A proline lodged within a helix, where prolines are uncommon, is the most distinctive residue of this site. It belongs to a bacterial protein annotated as a damage-control phosphatase ARMT1-like metal-binding domain-containing protein, and the sequence may be just one domain of it.

Target: MDIQLDCLPCFVQQTLSVLRRVEASEEDKERILRQVLAELSRIDLAQPPPALAQRIHADIRRLCGITDPFAEAKRHDQQLALRLLPQLQQQVEQAAEPLRAAVQLAIAGNSLDHGVYHNLTPEKALAQLQQALNLEIVGDLAHFAAELARARRILFLGDNAGEVVLDTLLLRLLPRERLTYVVRGGPILNDAGLAEAHEAGIADLVAELIDNGDDAPGTLLPRCRPQLRQRFAEADLIIAKGQGNYETLNEQAGNIFFLLRAKCPVVAQLIGCPVGTALLHHRPLPQRP

Starting design, an 86-residue minibinder: RRDRRRSRRDGRDRNRSEFEEDEEEEEEELEEEIHELLKQFLEALKENGTTDDENVQEIAERLLEAALQLLKLMEELDDEDFYYFF

The predicted pose of the binder on its target:
């Protein structure tokens, strides 16, 4: 998916959010903003939004001298999700349709993002996630279930901290020996890395837990390590979490099911759904050459 | 912290509104201005092909000013999150 002009305000807002989290003088903040605007003026729009975000945030981290501006927010979101997990696991196990409940909760895990800034108590967060069990998923769940049953090599592309904890609700319903779970290879926004996935217990639920070797908030295959590209090519079924993976993979070859909430008006319009829709979005396999 | 008892009065008298309501309106106005200025900036780049053009530079300065004003408001409001749309 190529960058649309309407996506660009988000990059400015992301820059402002980082600048609120770092200790920098007003002069330094102005200099960083000028650098971001200069980068926007030189960017080729013929690339997905996560490719632009990768460059901008790498430059911000370098200019601020900071490795991970979101470390504290990620830690909070992980702990909140872990606290809720036992109750949510019981609800999935007791649901009339456990797969539907697990998919609903995996998509709804995005609602925990940056919970410290929303004053989310465990009680409020639990209530929000339980309400997600009443929301419609737009997509063919029966087809998803059939493909899960057939697939011998399932690649699961994770997204954000906290959210990866709720992904375990879905992973527990799948055959461990067929699963590879993937996280980001470096700090980027609130995206999960190996530390977050290990803390969530994912290594016990999958045959393989790897990082993709890249620091984009999506899956830029040419930038990923060879191991990830090999797993992607070999997978019978790919589960891709979040909007950034959709933006980078929606035109890629493969049997890909996207699990996301359409938060961006541009993405919502491209898919043809209202903003806020919980999506199980499938792309059919392309014909083999 | 936001005023829990804040409510909109019948009239549209801004002098009688809470300071928080005025700041929220200013924040929304700045966000819309930034959005529009980014569109103008990219259109001017397409037409002129360089950041050195006087028109492109003028739009960039207006954009920087609006973004810095928004940053100050966001720091004063202390409750915004940016995780837009990746």
């Amino acid at each position: 998916m190529d960058i649309q002009l309407d996506c660009l305000p988000c990059f400015v807002q992301q820059t402002l959010s980082v600048l609120r989290r770092v200790e920098a003088s007003e002069e330094d903040k102005e200099r960083i903003l000028r650098q971001v605007l200069a980068e926007l003026s030189r960017i080729d729009l013929a690339q997905p939004p996560p490719a632009l975000a990768q460059r901008i945030h790498a430059d911000i981290r370098r200019l601020c001298g900071i490795t991970d501006p979101f470390a504290e927010a990620k830690r909070h979101d992980q702990q909140l999700a872990l606290r809720l997990l036992p109750q949510l696991q019981q609800q999935v196990e007791q649901a009339a349709e456990p797969l539907r409940a697990a998919v609903q909760l995996a998509i709804a895990g995005n609602s925990l993002d940056h919970g410290v800034y929303h004053n989310l108590t465990p009680e409020k967060a639990l209530a929000q996630l339980q309400q997600a069990l009443n929301l419609e998923i737009v997509g063919d769940l029966a087809h998803f279930a059939a493909e899960l049953a057939r697939a011998r090599r399932i690649l699961f592309l994770g997204d954000n901290a906290g959210e990866v904890v709720l992904d375990t609700l879905l992973l527990r319903l799948l055959p461990r020996e067929r699963l590879t779970y993937v996280v980001r290879g470096g700090p980027i926004l609130n995206d999960a890395g190996l530390a977050e996935a290990h803390e969530a217990g994912i290594a016990d639920l999958v045959a393989e837990l790897i990082d993709n070797g890249d620091d984009a908030p999506g899956t830029l295959l040419p930038r990923c390590r060879p191991q990830l590209r090999q797993r992607f090519a070999e997978a019978d079924l790919i589960i891709a979490k979040g909007q950034g993976n959709y933006e980078t993979l929606n035109e890629q070859a493969g049997n890909i099911f996207f699990l996301l909430r359409a938060k961006c008006p541009v993405v919502a319009q491209l898919i043809g759904c209202p903003v806020g829709t919980a999506l199980l979005h499938h792309r059919p396999l392309p014909q083999r050459p | 912290r936001r005023d829990r008892r804040r409510s909109r009065r019948d009239g549209r008298d801004r002098n009688r509104s809470e300071f928080e309501e005025d700041e929220e309106e200013e924040e929304e106005e700045l966000e819309e201005e930034i959005h529009e200025l980014l569109k103008q900036f990219l259109e001017a780049l397409k037409e002129n092909g360089t950041t050195d053009d006087e028109n492109v530079q003028e739009i960039a300065e207006r954009l920087l000013e609006a973004a810095l004003q928004l940053l100050k408001l966001m720091e004063e409001l202390d409750d915004e999150d940016f995780y837009y749309f990746f």

All structures and binding changes here were computed by a model, and none was measured. Every mutation was in the binder, and each variant was built on the best design so far and compared with it.

## Variant 1: R6G+L38V+F82G

R6 and F82 lay in loops and L38 in the first helix. Their original contacts were unknown, since the starting design could not be placed reliably on the target. The variant's predicted affinity rose above that of the start, and all three mutations were kept.

V38 rested against the target's L8 and P9, while neither glycine found a lasting partner. A compact hydrophobic side chain plausibly suited that nonpolar patch, though its contribution was not isolated.

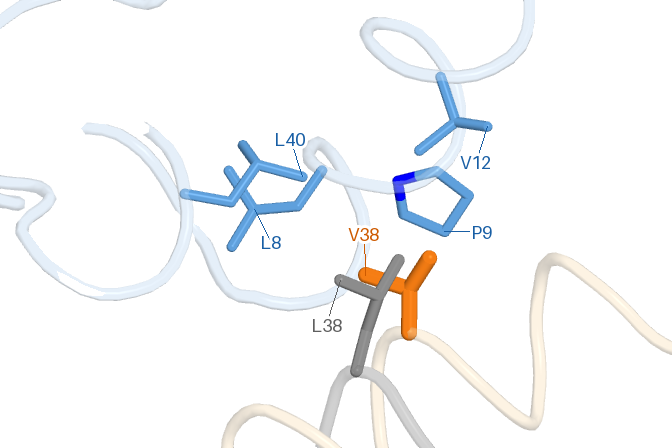
L38V beside the target's L8, P9, V12 and L40, with the old side chain gray, the new one orange and target residues blue. Throughout, dashed lines are the polar contacts of just the one model drawn; the discussion ignores those that don't recur across predictions.

## Variant 2: L64V+M74W

In the second helix, L64 lay against the target's E30, L33 and R34, and M74 against its L16 and R20. With this pair, predicted binding got much better, and both mutations were carried forward.

V64 retained the target's E30 and R34, and W74 kept both of methionine's partners. The binder shifted, bringing its F41 onto the target's L37 and its L71 onto L16, while its I34, F41 and L70 left the target's V12, S41 and L16, respectively. Tryptophan's broad ring may have covered leucine and arginine better, or valine may have let the helix settle closer.

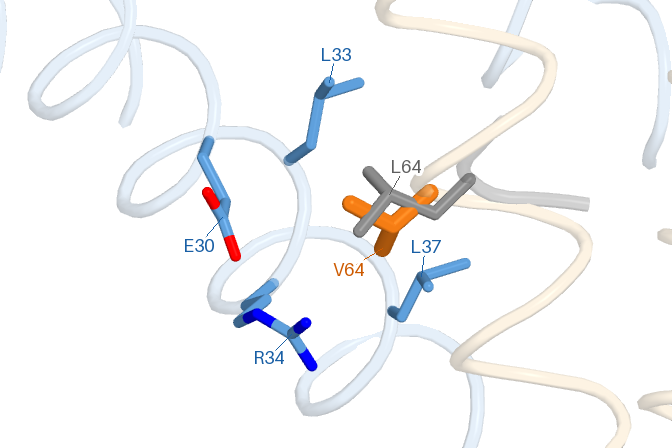
L64V with the target's E30, L33, R34 and L37.

## Variant 3: R1N+V64A

R1, at the binder's tip, had no stable contact, whereas V64 sat against the target's E30 and R34. The predicted effect on binding was strongly unfavorable, and the variant was dropped.

No reliable pose remained. Alanine was probably too small to reach the nonpolar stems of those charged side chains, although R1N could not be excluded as a cause.

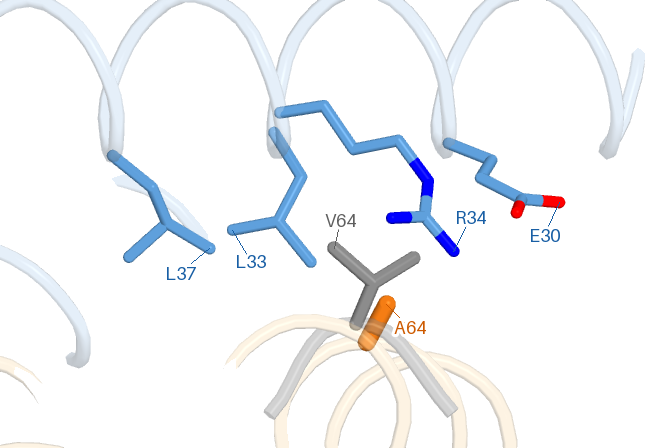
V64A with the target's E30, L33, R34 and L37.

## Variant 4: E27P+V38I

E27 made a hydrogen bond to the target's Y117, and V38 now touched its P9 and V12. Modelled binding was essentially unaffected, so neither mutation was kept.

P27 lost the hydrogen bond, I38 kept valine's partners, and the binder's A67 slipped off the target's L16 as the pose moved. The bond appeared dispensable, and position 38 seemed to have room for an extra carbon.

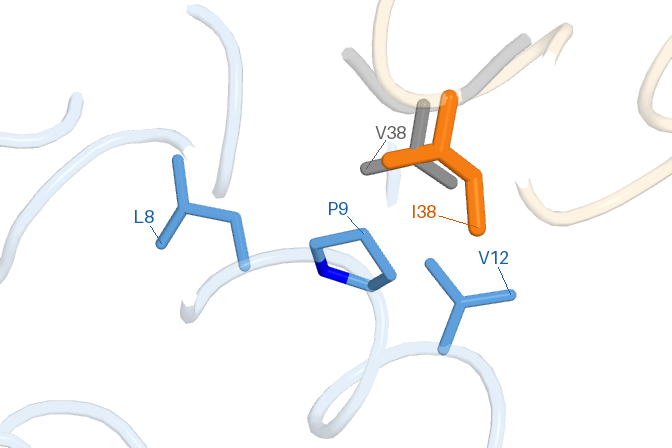
V38I with the target's L8, P9 and V12.

## Variant 5: K46W+L68F

K46 only grazed the target's L5, while L68 leaned on its E30 and L33. The computed effect on binding was about neutral, and the best design so far stood.

W46 reached the target's L45, and F68 lay across its E26, K29 and E30. In the shifted pose, the binder's D78 met the target's Y117, but its A67 and L71 lost the target's L33 and K29, respectively. The larger rings seemed to trade one set of contacts for another.

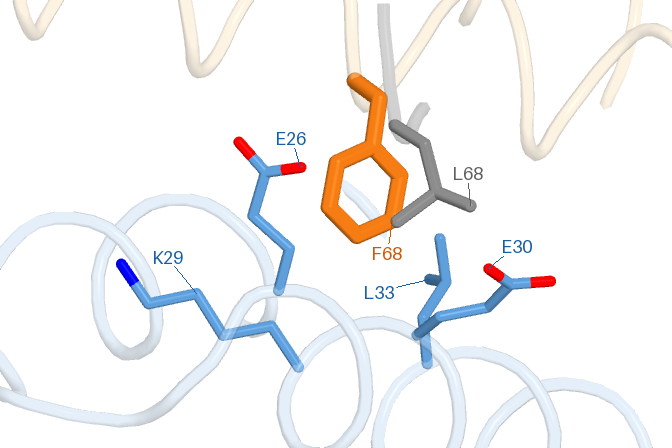
L68F with the target's E26, K29, E30 and L33.

## Variant 6: R1W+L70R

R1 had no regular partner, and L70 just brushed the target's L16. The variant's predicted affinity sank far below that of the best design so far, and it was discarded.

The complex could no longer be modelled with confidence. So faint a contact did not explain the loss. Leucine may have helped hold the binder's helices together, a role ill suited to charged arginine, but R1W was not tested separately.

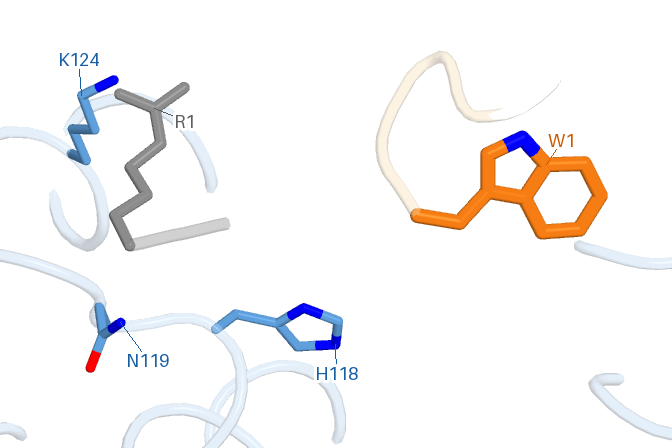
R1W, with the variant laid onto the earlier design's pose, near the target's H118, N119 and K124.

## Variant 7: R1K+L71N

R1 was free of the target, while L71 nestled among the target's L16, L19, R20 and K29. Here predicted binding got much worse, and the pair was rejected.

K1 stayed unengaged. The binder moved, and N71 touched only the target's K29, forming a hydrogen bond with it. That bond probably could not repay the loss of hydrophobic packing against the target's leucines.

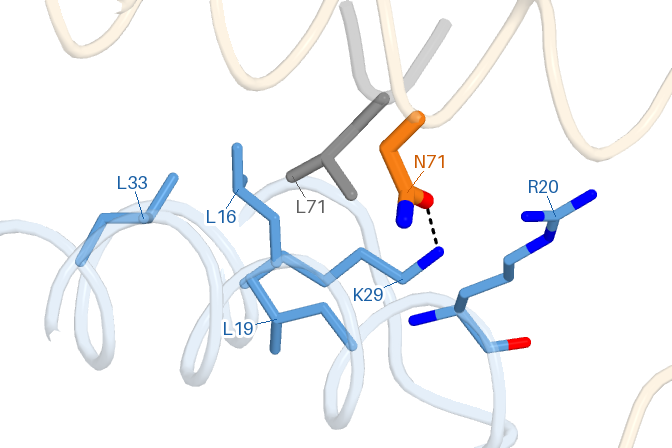
L71N with the target's L16, L19, R20, K29 and L33.

## Variant 8: L63I+E75L

L63 rested on the target's L37, and E75 had no persistent contact. The modelled effect on binding was unfavorable, and both mutations were left behind.

I63 still met the target's L37, and L75 skimmed its R20 and K29, but the binder's A67 and L68 both came off the target's L33. Isoleucine's branching near the backbone may have displaced the helix, or losing a negative charge near two positive target residues may have hurt.

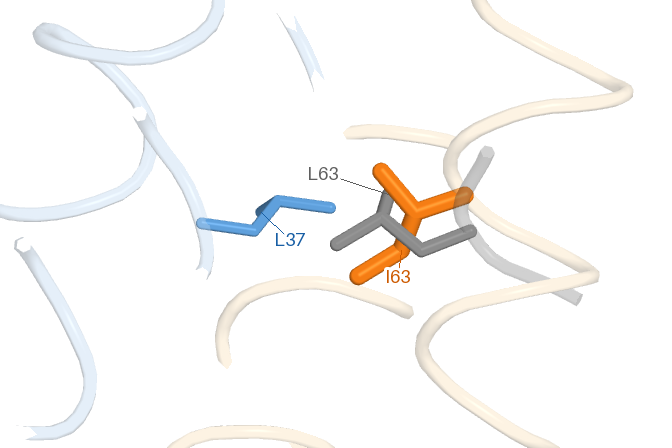
L63I with the target's L37.

## Variant 9: F41Y+L68Y

F41 pressed on the target's L37, and L68 on its E30 and L33. Computed binding suffered badly, so the best design so far was retained.

Y41 stayed on the target's L37, but Y68 reached only its E26. The pose shifted, and the binder's A67 and L71 lost the target's L33 and K29, as in variant 5. Since phenylalanine had been tolerated at both positions, a poorly accommodated hydroxyl at one or both was a reasonable suspect.

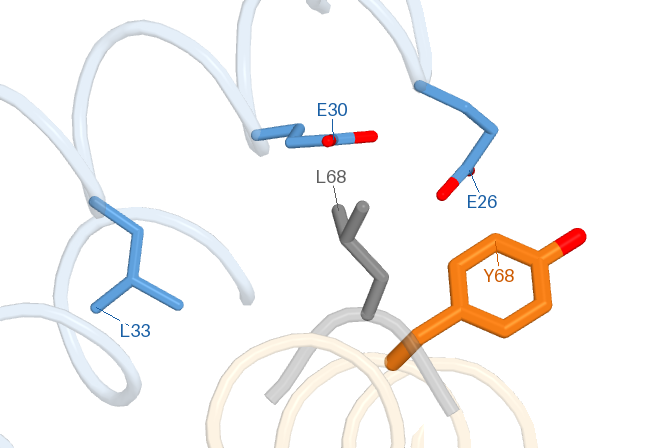
L68Y with the target's E26, E30 and L33.

## Variant 10: K39R+E43D

K39 and E43, both in the first helix, had no lasting contact with the target. The effect on predicted binding was neutral, and neither mutation was adopted.

The pose moved, but R39 and D43 also stayed clear of the target. Both swaps preserved charge outside the interface, which probably left little to change.

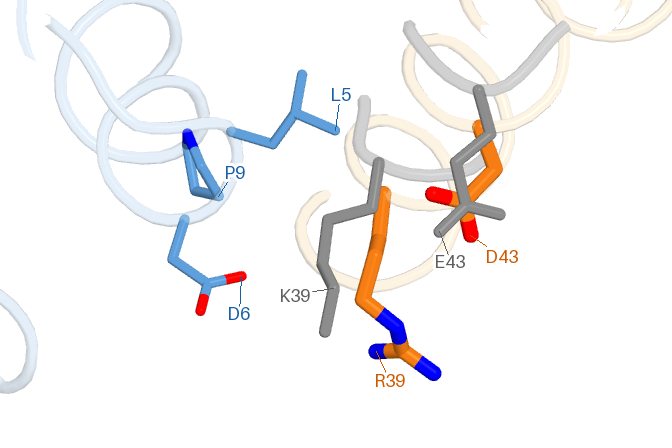
K39R+E43D near the target's L5, D6 and P9.

## Variant 11: Y84N+F86Y

In the binder's tail, Y84 lay on the target's V116 and F86 brushed its A73. The variant's predicted affinity stayed about level with the best design so far, and it was set aside.

After a shift in pose, N84 and Y86 each only grazed the target's V116. The ring at position 84 apparently contributed little.

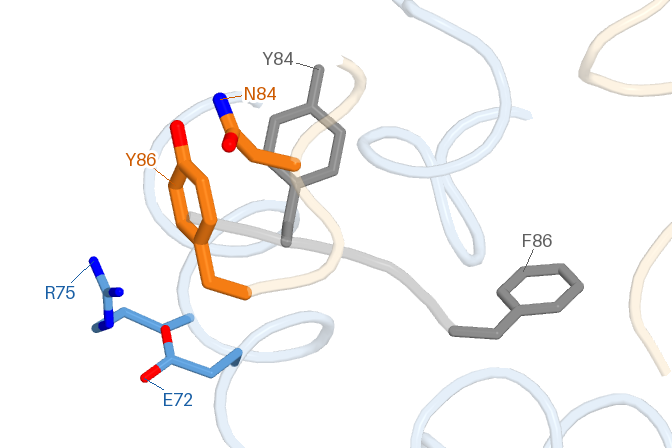
Y84N+F86Y, with the old binder laid onto the new pose, near the target's E72 and R75.

## Variant 12: F85P+F86Y

F85 also lay on the target's V116, and F86 lightly touched its A73. With these mutations, modelled binding stayed roughly where it was, and they were not kept.

P85 made only slight contact with the target's V116, and Y86 had no stable partner. A flexible tail may gain little from such packing, because holding it still costs entropy.

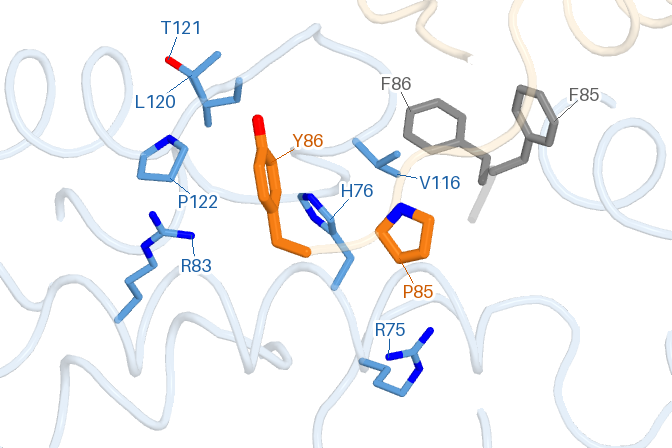
F85P+F86Y, with the old binder laid onto the new pose, near the target's R75, H76, V116 and L120.

## Variant 13: R1I+F86V

These mutations changed the two ends of the chain, where R1 had no firm contact and F86 skimmed the target's A73. The predicted effect on binding was negligible, and the design went on unchanged.

Neither I1 nor V86 engaged the target. This tolerance at position 1 suggested that the losses in variants 3, 6 and 7 came mainly from their helix mutations.

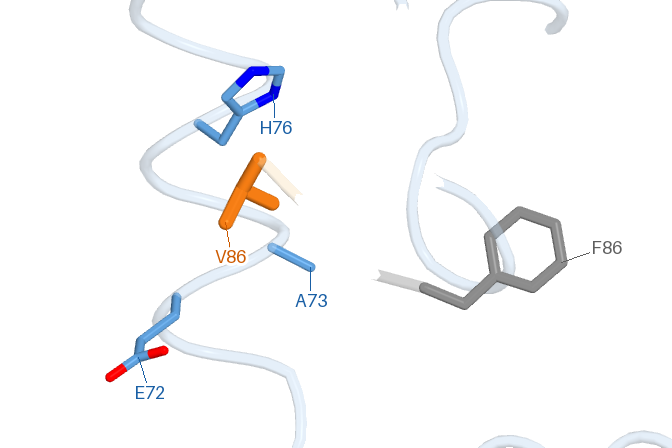
F86V, with the old binder laid onto the new pose, near the target's E72, A73 and H76.

## Variant 14: D3F+F41W

D3 lay in a loop with no settled contact, and F41 rested on the target's L37. Predicted binding improved, and both mutations were carried forward.

F3 remained unengaged, while W41 spread over the target's L37, L40 and S41. The target's L33 gained the binder's V64 as a partner and lost its A67 and L68. Tryptophan was the likelier cause, though not isolated, since it offered more nonpolar surface without tyrosine's hydroxyl.

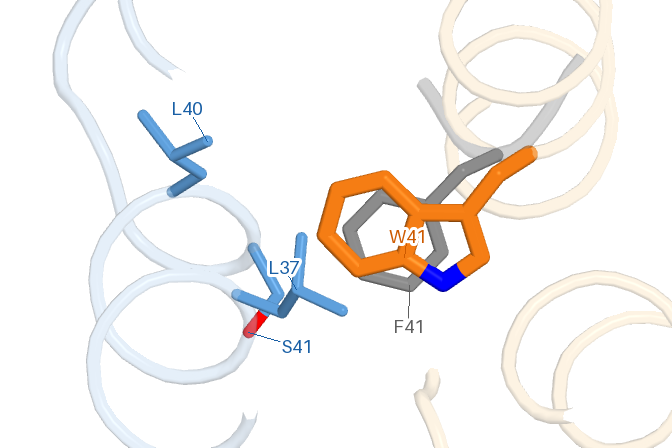
F41W with the target's L37, L40 and S41.

## Variant 15: L70F+L71S

L70 had glancing contact with the target's L16, and L71 fitted against its L16, L19 and K29. The computed effect on binding was strongly negative, and the pair was discarded.

No dependable pose was found. As with asparagine earlier, a small polar residue at position 71 probably left the target's leucines uncovered. The bulkier F70 may also have disturbed the binder's own packing.

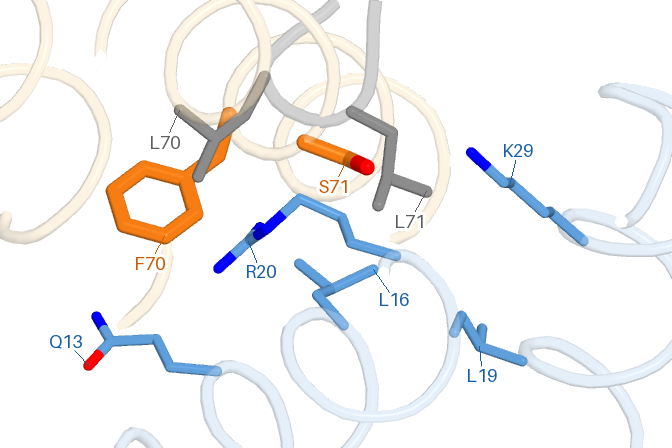
L70F+L71S with the target's Q13, L16, L19, R20 and K29.

## Variant 16: E36D+Y84K+F85P

E36 and, by now, Y84 had no regular target partner, while F85 lay on the target's V116. The variant's predicted affinity remained close to that of the best design so far, and it was not adopted.

D36 and K84 formed no lasting contacts, and P85 just reached the target's E72. Once again the tail's rings appeared expendable.

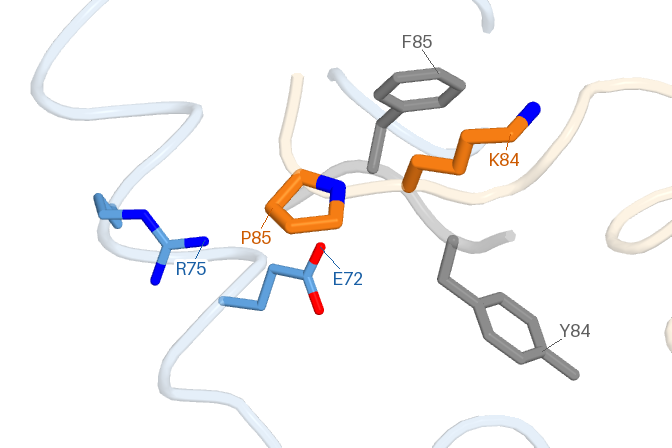
Y84K+F85P, with the old binder laid onto the new pose, near the target's E72 and R75.

## Variant 17: R4F+E31D

R4 had no stable contact, and E31 brushed the target's Q13. Predicted binding stayed about the same, so neither mutation was kept.

The pose shifted, with F4 grazing the target's N119 and D31 still grazing its Q13. Both were probably too peripheral to matter.

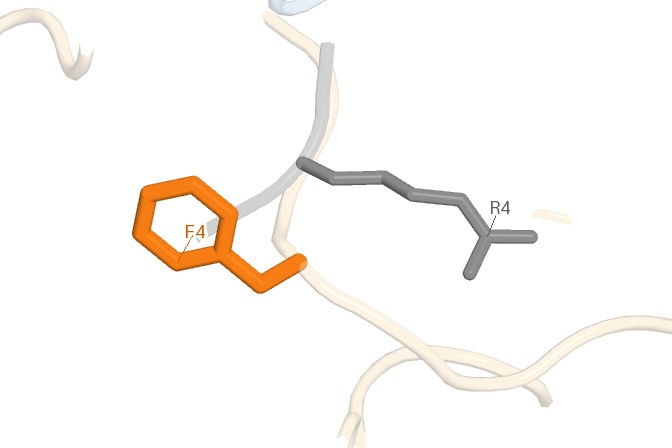
R4F, with the old binder laid onto the new pose and no target residue close enough to be drawn.

## What the target wants

The best design overall was variant 14, carrying D3F+R6G+L38V+F41W+L64V+M74W+F82G. It had a confidently modelled interface and was predicted to bind far better than the start.

Final design: RRFRRGSRRDGRDRNRSEFEEDEEEEEEELEEEIHELVKQWLEALKENGTTDDENVQEIAERLVEAALQLLKLWEELDDEDGYYFF

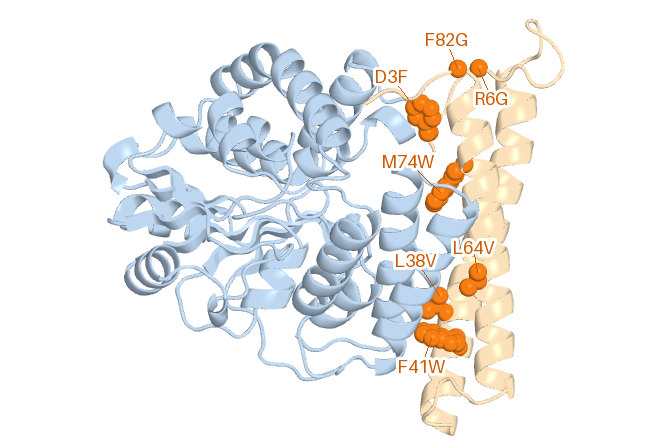
The whole final complex, with the target pale blue, the binder pale orange and side chains that differ from the start as orange spheres.

The predictions favored two binder helices covering a hydrophobic face of the target. On the first helix, they favored valine or isoleucine at 38 against the target's P9 and V12, and tryptophan at 41 over its L37, L40 and S41. The binder's I34, H35, L42 and L45 extended this surface.

On the second helix, they favored leucine at 63 against the target's L37, valine at 64 against its E30, L33 and R34, leucine at 71 against its L16, L19 and K29, and tryptophan at 74 over its L16 and R20. Position 68 accepted leucine or phenylalanine. At the edges, the binder's E61 and D78 formed salt bridges with the target's R34 and R20, respectively, though neither was tested by mutation.

Because mutations came in groups, the warnings remained inferences. The predictions disfavored alanine at 64, small polar residues at 71, replacing the leucine at 70, and the pairs F41Y+L68Y and L63I+E75L. Changes to the chain ends and to charged residues outside the interface seemed to matter little, so the predictions favored concentrating on well-fitted nonpolar side chains along the two helices.